Student: The target is the iron-sulfur cluster assembly protein CyaY from Sutterellaceae, and the binder is a nanobody, with each chain numbered sequentially as shown.
Target: MTETEFLEASEALMQQVENAVDAAELDVECDRTGNVLTIEADSGEQIVINRHTPTQQMWLATRKGGLHFENSDGKWRNTRDGTTFESALQAALNFVCEEDVSFSLD
Starting binder: EVQLVESGGGLVQPGGSLRLSCVGSGRLFNKARVGWYRQAPGQEPEFLARIKIGGRTEYADSVKGRFTISRDLAKSTVYLQMDYLKPEDTAVYYCNAERRFRGLNAWGQGTQVTVSS

Predicted complex (target, then binder):
Amino acid sequence: MTETEFLEASEALMQQVENAVDAAELDVECDRTGNVLTIEADSGEQIVINRHTPTQQMWLATRKGGLHFENSDGKWRNTRDGTTFESALQAALNFVCEEDVSFSLD
Amino acid sequence: EVQLVESGGGLVQPGGSLRLSCVGSGRLFNKARVGWYRQAPGQEPEFLARIKIGGRTEYADSVKGRFTISRDLAKSTVYLQMDYLKPEDTAVYYCNAERRFRGLNAWGQGTQVTVSS
Repeated sequence: MTETEFLEASEALMQQVENAVDAAELDVECDRTGNVLTIEADSGEQIVINRHTPTQQMWLATRKGGLHFENSDGKWRNTRDGTTFESALQAALNFVCEEDVSFSLD
Repeated sequence: EVQLVESGGGLVQPGGSLRLSCVGSGRLFNKARVGWYRQAPGQEPEFLARIKIGGRTEYADSVKGRFTISRDLAKSTVYLQMDYLKPEDTAVYYCNAERRFRGLNAWGQGTQVTVSS
């Protein structure tokens, strides 16, 4: 994918995440600074989502570790096991909120 | 930036009710933790209630069961319903909005509540 295509797809994903987190009315704060989107739960636990242009990847990290996603045919999938970004974000939100939260990227 | 305006205070008899409103301006008000505090002359400020970003509520033991905090996101307003008021509830009531990101910590000017015969 071209760098332009990557920047457009990754920007769309970051906007989608920010909007969906706000719509879900979860007990989290969400803040975007450049290539970094941070979601912080009331406990202080964080999800950090980073756009990494050199590798054309989206990165997602919590205290449990980091995951790397690449775009394949319009879908963001974990580079190690192919799981979707949406499922990983759901798991991260459950982890930082310390409960199964109701969430959807659309 | 966020600006807060409290209203709904006044004089009420013991056993009566009042509903306070905290109207917030600015985009971040609906994404902030909003709390109510009160202060009587010569006293330290007292936390009363908080509504968190996800809608969960907390109450001080002194008001639990009598006070109810709620939020109307469409009106950018947080309410404090106060029932079974006692003379000891007499104070200036303040709302506060806070976020950890960007360091939001905004206070209103306060509204007087007086509970007296």

Tutor: Every structure and every binding outcome we discuss is computed from a model of the interface, not measured, so whether any of these designs really binds is unknown. Each mutant is compared with the reference, the best design so far, which at first is the starting binder.

Student: The first mutant combines R33Q in CDR1 with R99Y and R100L in CDR3. In the reference, Arg33 packs on the target's Glu29 and forms salt bridges with the target's Glu29 and Asp42, while Arg99 packs on the target's Glu29. Arg100 pairs with the target's Glu40 and Asp42, packs on that Asp42, and hydrogen-bonds to the backbone of the target's Ala41 and Asp42; its own backbone also bonds to the target's Glu29. Is the triple mutant expected to keep, gain or lose binding?

Tutor: It is likely to lose binding, by a large margin, so the reference stays. The model finds no dependable placement for the mutant, so no new contacts can be read. Three positive charges leave an acidic patch at once, which probably matters, but the shares of the three mutations can't be separated.

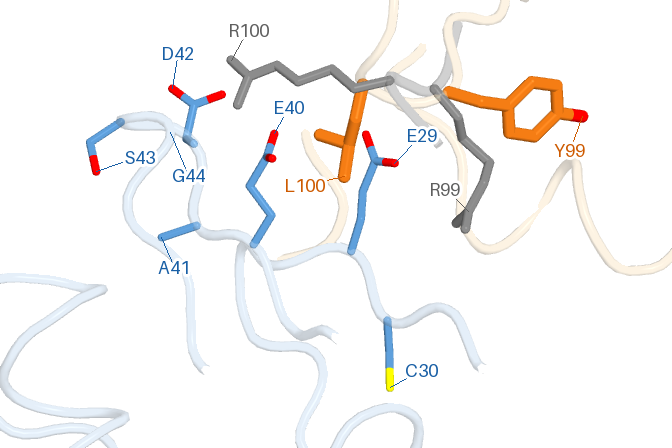
Close-up of R100L and R99Y with the target's Glu29, Cys30, Glu40, Ala41, Asp42, Ser43 and Gly44; the old side chains are gray, the new ones orange and the target's residues blue. In every panel, a dashed line is a polar contact in that particular model; the text goes by what most predictions agree on, which may be fewer bonds.

Student: Next is R56F alone, in CDR2. Arg56 forms a salt bridge with the target's Glu99. Does the mutation hurt the predicted binding?

Tutor: Yes, it is predicted to hurt binding badly, and the reference is unchanged. The modelled complex is too uncertain to show what Phe56 touches. Phe carries no charge to pair with the target's Glu99, which is a plausible reason.

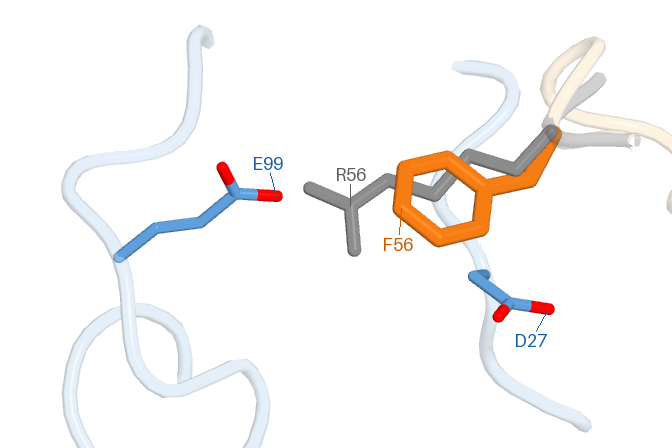
Close-up of R56F with the target's Asp27 and Glu99.

Student: Now F101Y, in CDR3. Phe101 packs on the target's Glu29, Cys30, Asp31, Thr38 and Glu40, and its backbone hydrogen-bonds to the target's Glu29. With Tyr there, is predicted binding tightened or loosened?

Tutor: Loosened, according to the prediction, though this is a plain loss and not a collapse. The reference stands. Tyr101 still packs on the target's Glu29 and Glu40, but its other contacts go, including the backbone hydrogen bond. Elsewhere, Lys31 leaves the target's Asp22, Lys52 no longer packs on the target's Asp42, and Arg100 loses its bond to the backbone of the target's Ala41. The added hydroxyl may simply be awkward to accommodate here.

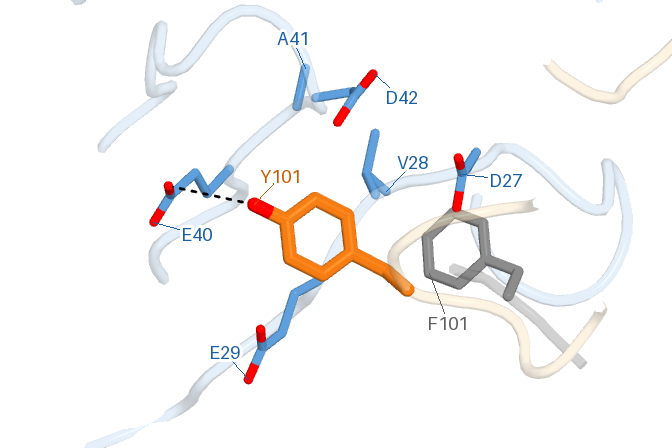
Close-up of F101Y with the target's Asp27, Val28, Glu29, Glu40, Ala41 and Asp42.

Student: Another triple mutant: K31R in CDR1, R56T in CDR2 and F101H in CDR3. Lys31 packs on the target's Asp22, Arg56 pairs with the target's Glu99, and Phe101 has the broad packing you just described. Does this make a weaker binder?

Tutor: Yes, a much weaker one by prediction, and it is set aside. No trustworthy arrangement emerges, so the new contacts are unknown. R56T removes a charge and F101H replaces a greasy ring with a more polar one; either could contribute, but nothing here tells them apart.

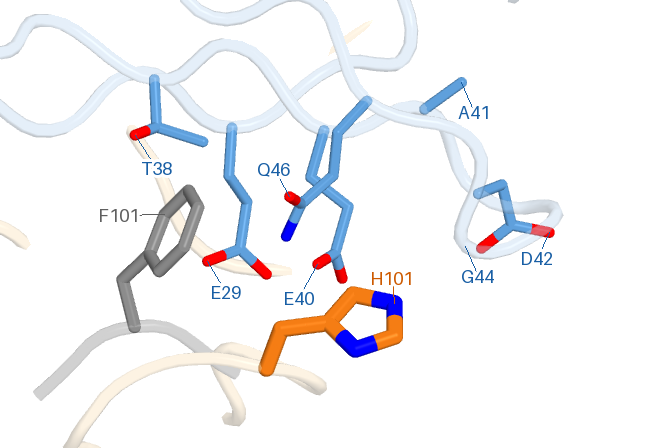
Close-up of F101H with the target's Glu29, Thr38, Glu40, Ala41, Asp42, Gly44 and Gln46.

Student: R33H changes only the CDR1 arginine that pairs with the target's Glu29 and Asp42. How would binding shift?

Tutor: It would likely weaken, and strongly, so the reference keeps Arg33. The model can't place this mutant reliably either. His is shorter than Arg and usually mostly uncharged near neutral pH, so it is probably a poor substitute between two acids.

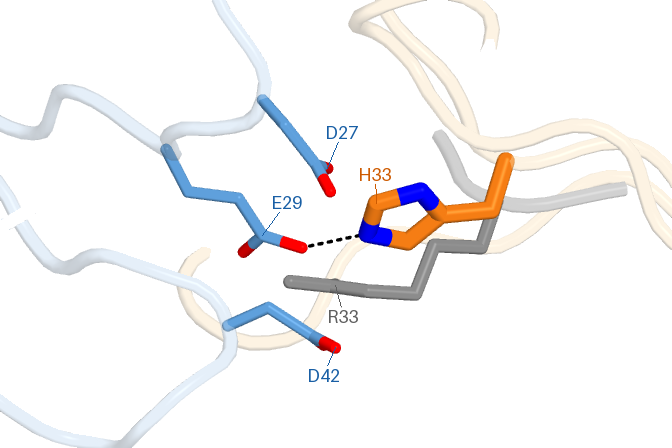
Close-up of R33H with the target's Asp27, Glu29 and Asp42.

Student: G54S is a tiny change in CDR2. Gly54 only grazes the target's Glu25, Leu26 and Asp27. Is the mutant expected to keep, gain or lose binding?

Tutor: It is expected to lose binding, and the predicted loss is large. The reference remains as it was. With no settled pose, the contacts don't explain why so small a change costs so much. One possibility is that there is little room for any side chain at this spot.

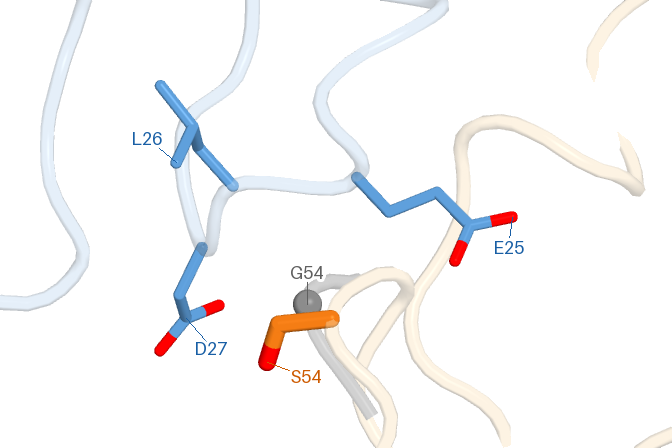
Close-up of G54S with the target's Glu25, Leu26 and Asp27.

Student: Back to Arg33, this time with R33N as the only mutation. The same salt bridges to the target's Glu29 and Asp42 are at stake. Does it hurt predicted binding?

Tutor: Yes, it is predicted to hurt badly, and it isn't carried forward. The mutant's pose is again unreliable. Asn is polar but short and neutral, so polarity alone does not seem to replace the charge and reach of Arg.

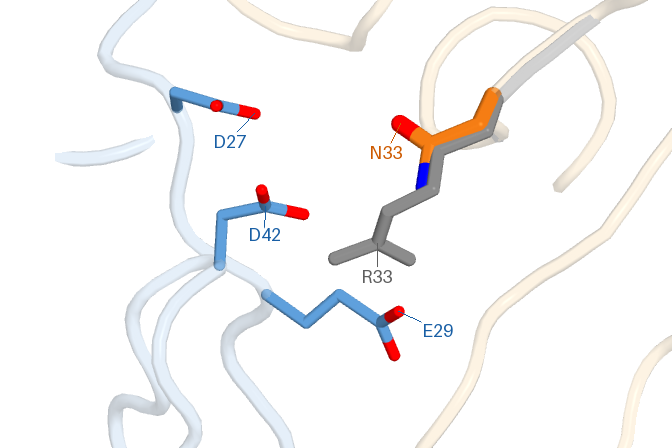
Close-up of R33N with the target's Asp27, Glu29 and Asp42.

Student: What if R33N comes with K52H in CDR2 and R100V in CDR3? Lys52 packs on the target's Asp27 and Asp42 and forms a salt bridge with that Asp42. Arg100 has its salt bridges to the target's Glu40 and Asp42. Is binding tightened or loosened?

Tutor: Loosened, and heavily, in the prediction; the reference holds. The model offers no clear interface to inspect. R33N alone already gives a large predicted loss, so this mutant says little about what K52H or R100V does separately.

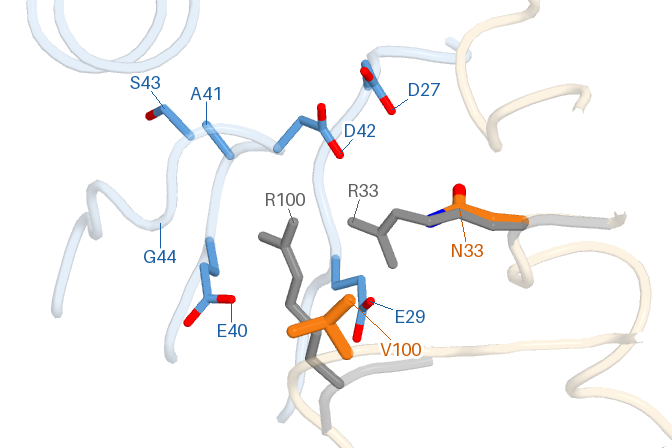
Close-up of R100V and R33N with the target's Asp27, Glu29, Glu40, Ala41, Asp42, Ser43 and Gly44.

Student: K31L is a single mutation in CDR1, where Lys31 packs on the target's Asp22. Does it make the binder weaker?

Tutor: Yes, a weaker binder by prediction, with a plain loss, so Lys31 stays in the reference. Leu31 still packs on the target's Asp22, but the salt bridge between Arg56 and the target's Glu99 disappears. A greasy side chain against an acid is probably a poor match.

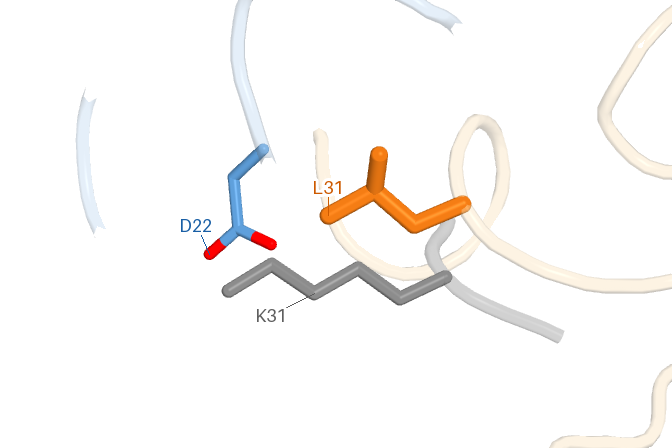
Close-up of K31L with the target's Asp22.

Student: G54Q puts a longer polar side chain where Gly54 skims the target's Glu25, Leu26 and Asp27. How would binding shift?

Tutor: It would probably weaken by a large amount, leaving the reference in place. The new contacts can't be resolved. Size is again the likely problem, since Gln is much bulkier than Gly.

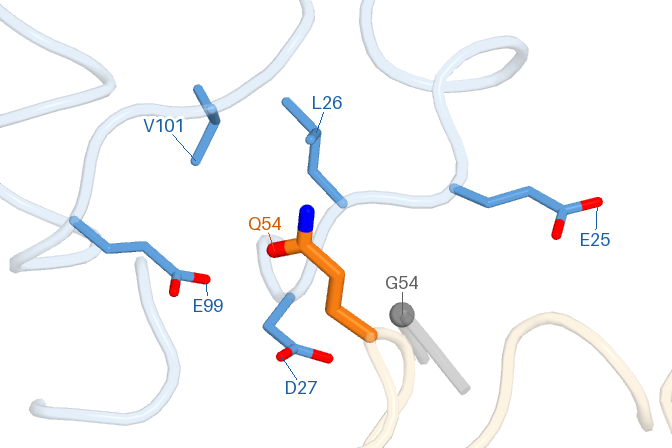
Close-up of G54Q with the target's Glu25, Leu26, Asp27, Glu99 and Val101.

Student: This mutant joins K31R in CDR1, I53W in CDR2 and R100N in CDR3. Lys31 packs on the target's Asp22, Ile53 packs on the target's Glu29, and Arg100 pairs with the target's Glu40 and Asp42. Will it keep, gain or lose binding?

Tutor: It will likely lose binding, again by a wide margin, and the reference doesn't change. No firm pose is available. Losing the charge of Arg100 is one candidate cause and the bulk of Trp53 another, but the combination can't assign blame.

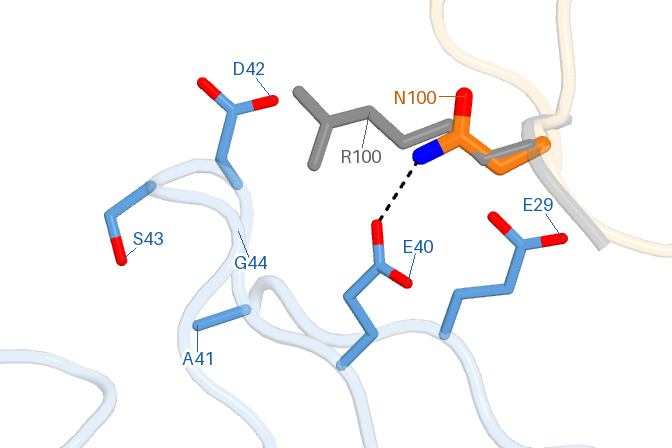
Close-up of R100N with the target's Glu29, Glu40, Ala41, Asp42, Ser43 and Gly44.

Student: K52I tests the CDR2 lysine alone, the one that packs on the target's Asp27 and Asp42 and pairs with that Asp42. Does it hurt predicted binding?

Tutor: Yes, it is predicted to hurt binding greatly, so the reference keeps Lys52. The modelled contacts are too unsure to use. Ile can't offer a positive charge to the two acids, which likely counts against it.

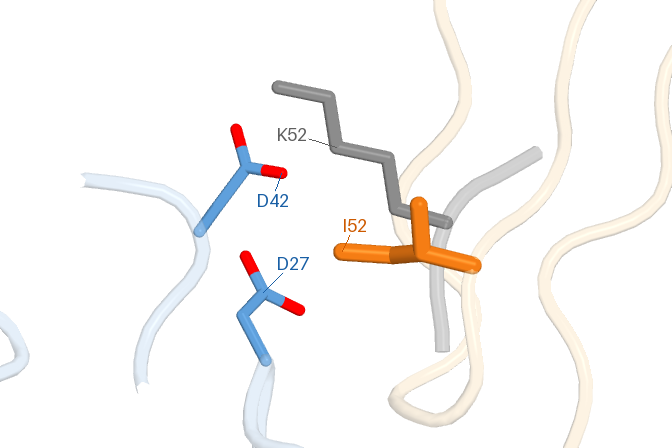
Close-up of K52I with the target's Asp27 and Asp42.

Student: Lys31 returns with K31S, a small, neutral residue in place of the lysine on the target's Asp22. Is predicted binding tightened or loosened?

Tutor: Tightened, by the prediction, and clearly enough that K31S joins the reference. Ser31 itself has no steady contact with the target. Instead, Arg33 gains a salt bridge with the target's Asp27 and packs on the target's Asp42, and Arg50 in CDR2 pairs with that Asp42, while Lys52 gives up its contacts there. The gain may come from this rearrangement, though why Ser31 prompts it isn't visible.

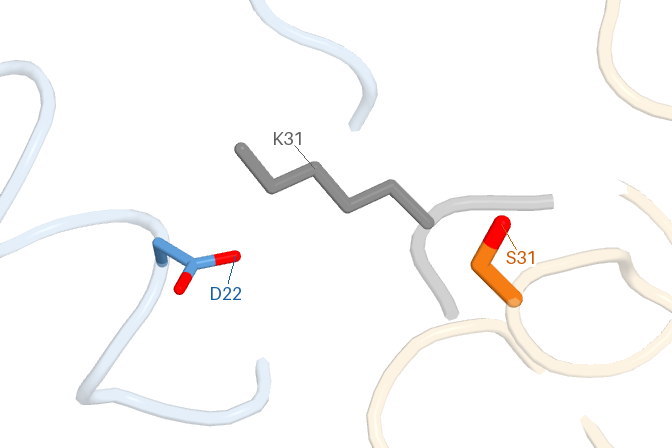
Close-up of K31S with the target's Asp22.

Student: On the reference with Ser31, a mutant adds R33F, G54L and R99V. Arg33 now pairs with the target's Asp27, Glu29 and Asp42, Gly54 brushes the target's Glu25 and Leu26, and Arg99 pairs with the target's Glu29. Is this a weaker binder?

Tutor: Yes, a far weaker one by prediction, and none of the three is kept. Its pose is not dependable. Two positive charges go and a bulky residue replaces Gly54; any of these could contribute, and they can't be untangled here.

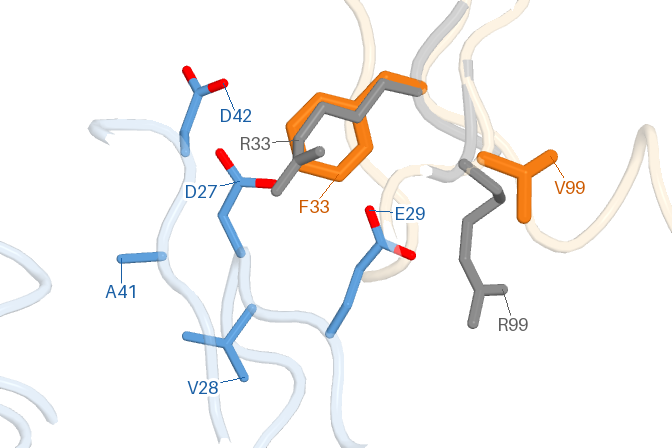
Close-up of R33F and R99V with the target's Asp27, Val28, Glu29, Ala41 and Asp42.

Student: R99F isolates the CDR3 arginine that pairs with the target's Glu29. How would binding shift?

Tutor: It would likely weaken severely, so Arg99 remains. Phe99's contacts can't be read with confidence. Phe is aromatic but has neither a charge nor a polar group to offer the target's Glu29, a reasonable explanation for the loss.

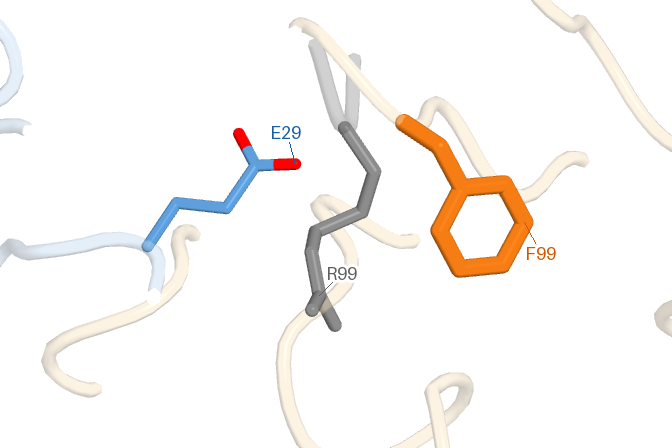
Close-up of R99F with the target's Glu29.

Student: Next, three CDR3 mutations together: E98D, R99Y and F101L. Glu98 sits near the target's Asp42, like charge beside like. Arg99 pairs with the target's Glu29, and Phe101 packs on the target's Glu29, Cys30, Asp31, Thr38 and Glu40. Is the mutant expected to keep, gain or lose binding?

Tutor: It is expected to gain binding, a plain improvement, and all three mutations enter the reference. Tyr99 packs on the target's Glu29 and its side chain hydrogen-bonds to the backbone of the target's Cys30. Leu101 keeps all of Phe101's contacts, including its backbone bond to the target's Glu29. Asp98 now lies near that same Glu29, still an unfavorable pairing of charges. Nearby, Arg33 hydrogen-bonds to the backbone of the target's Asp27, Ile53 packs on the target's Val28, and Arg100 adds a salt bridge with the target's Glu29. Tyr99 combines an aromatic face with a polar group, which may help, but the three mutations share the credit for now.

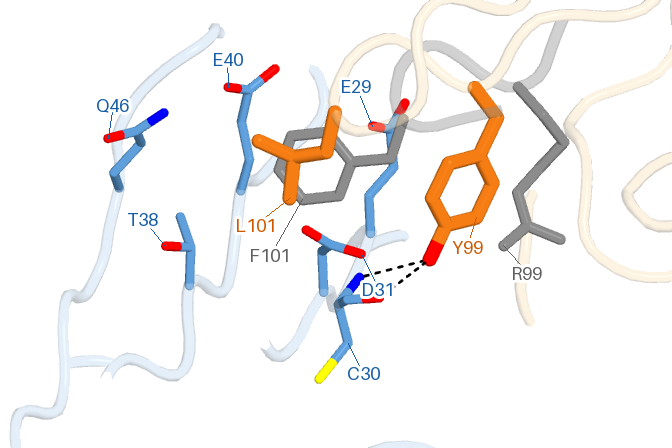
Close-up of F101L and R99Y with the target's Glu29, Cys30, Asp31, Thr38, Glu40 and Gln46.

Student: Y99R then restores arginine at one of those positions, while Asp98 and Leu101 stay. Tyr99 packs on the target's Glu29 and bonds to the backbone of the target's Cys30. Does the reversal hurt?

Tutor: Yes, it is predicted to hurt binding a great deal, so Tyr99 stays. Arg99 packs on the target's Glu29 and even forms a salt bridge with it, but the bond to the target's Cys30 is gone. Arg100 loses its own salt bridge with the target's Glu29, and Leu101 no longer packs on the target's Cys30. Two arginines may be competing for one acid. This isolates Tyr99 as important alongside Asp98 and Leu101.

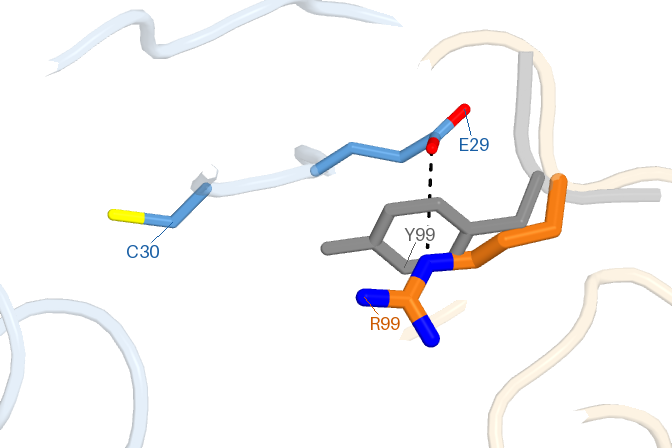
Close-up of Y99R with the target's Glu29 and Cys30.

Student: Which design is the overall best, then?

Tutor: The one carrying K31S, E98D, R99Y and F101L. Its predicted binding is far stronger than the starting binder's, and its modelled interface is confident.
Final binder: EVQLVESGGGLVQPGGSLRLSCVGSGRLFNSARVGWYRQAPGQEPEFLARIKIGGRTEYADSVKGRFTISRDLAKSTVYLQMDYLKPEDTAVYYCNADYRLRGLNAWGQGTQVTVSS

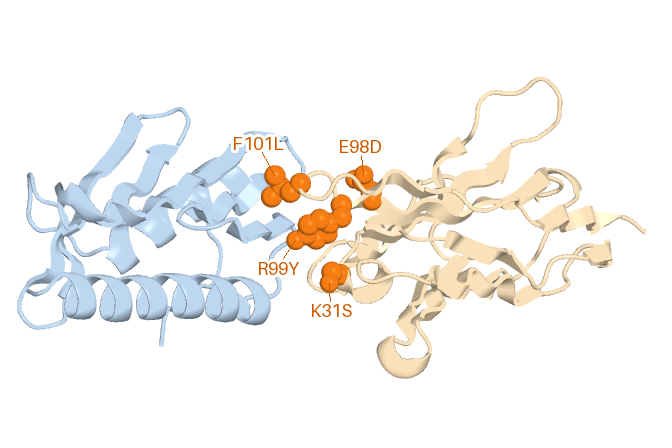
The whole final complex, with the target in pale blue, the binder in pale orange and the side chains that differ from the start as orange spheres.

Student: What does this target want from a binder?

Tutor: The predictions favor positive charge against its acidic patch, placed with care. Arg33 is the clearest case: it reaches the target's Asp27, Glu29 and Asp42, and both His and Asn, tried alone, cost a lot. Lys52 also looks worth keeping, since Ile there is costly, although in the final model it only packs on the target's Asp27. Arg100 engages the target's Glu29, Glu40 and Asp42, but it was only ever replaced alongside other residues, so its importance is inferred from its contacts. Arg56 looked important at the start, yet the final interface shows no contact for it, so its role there is less certain.

More charge is not always better. Position 99 favors Tyr over Arg once Asp98 and Leu101 are present, while Phe fails in the earlier background. That suggests an aromatic residue with a polar group, able to reach the backbone of the target's Cys30. Position 101 wants a greasy side chain: Leu keeps the packing in the best design, whereas Tyr is worse than Phe in the starting one. Whether Leu beats Phe by itself is untested, as is E98D alone.

Position 31 favors small, polar Ser over Lys, and Leu is worse than Lys. Gly54 is best left bare, since even Ser is predicted to be costly. The things to avoid are neutral replacements for Arg33 or Lys52, any side chain at 54, and acidic residues facing the target's own acids; Asp98 remains close to one, so it is tolerated in this design but not shown to help.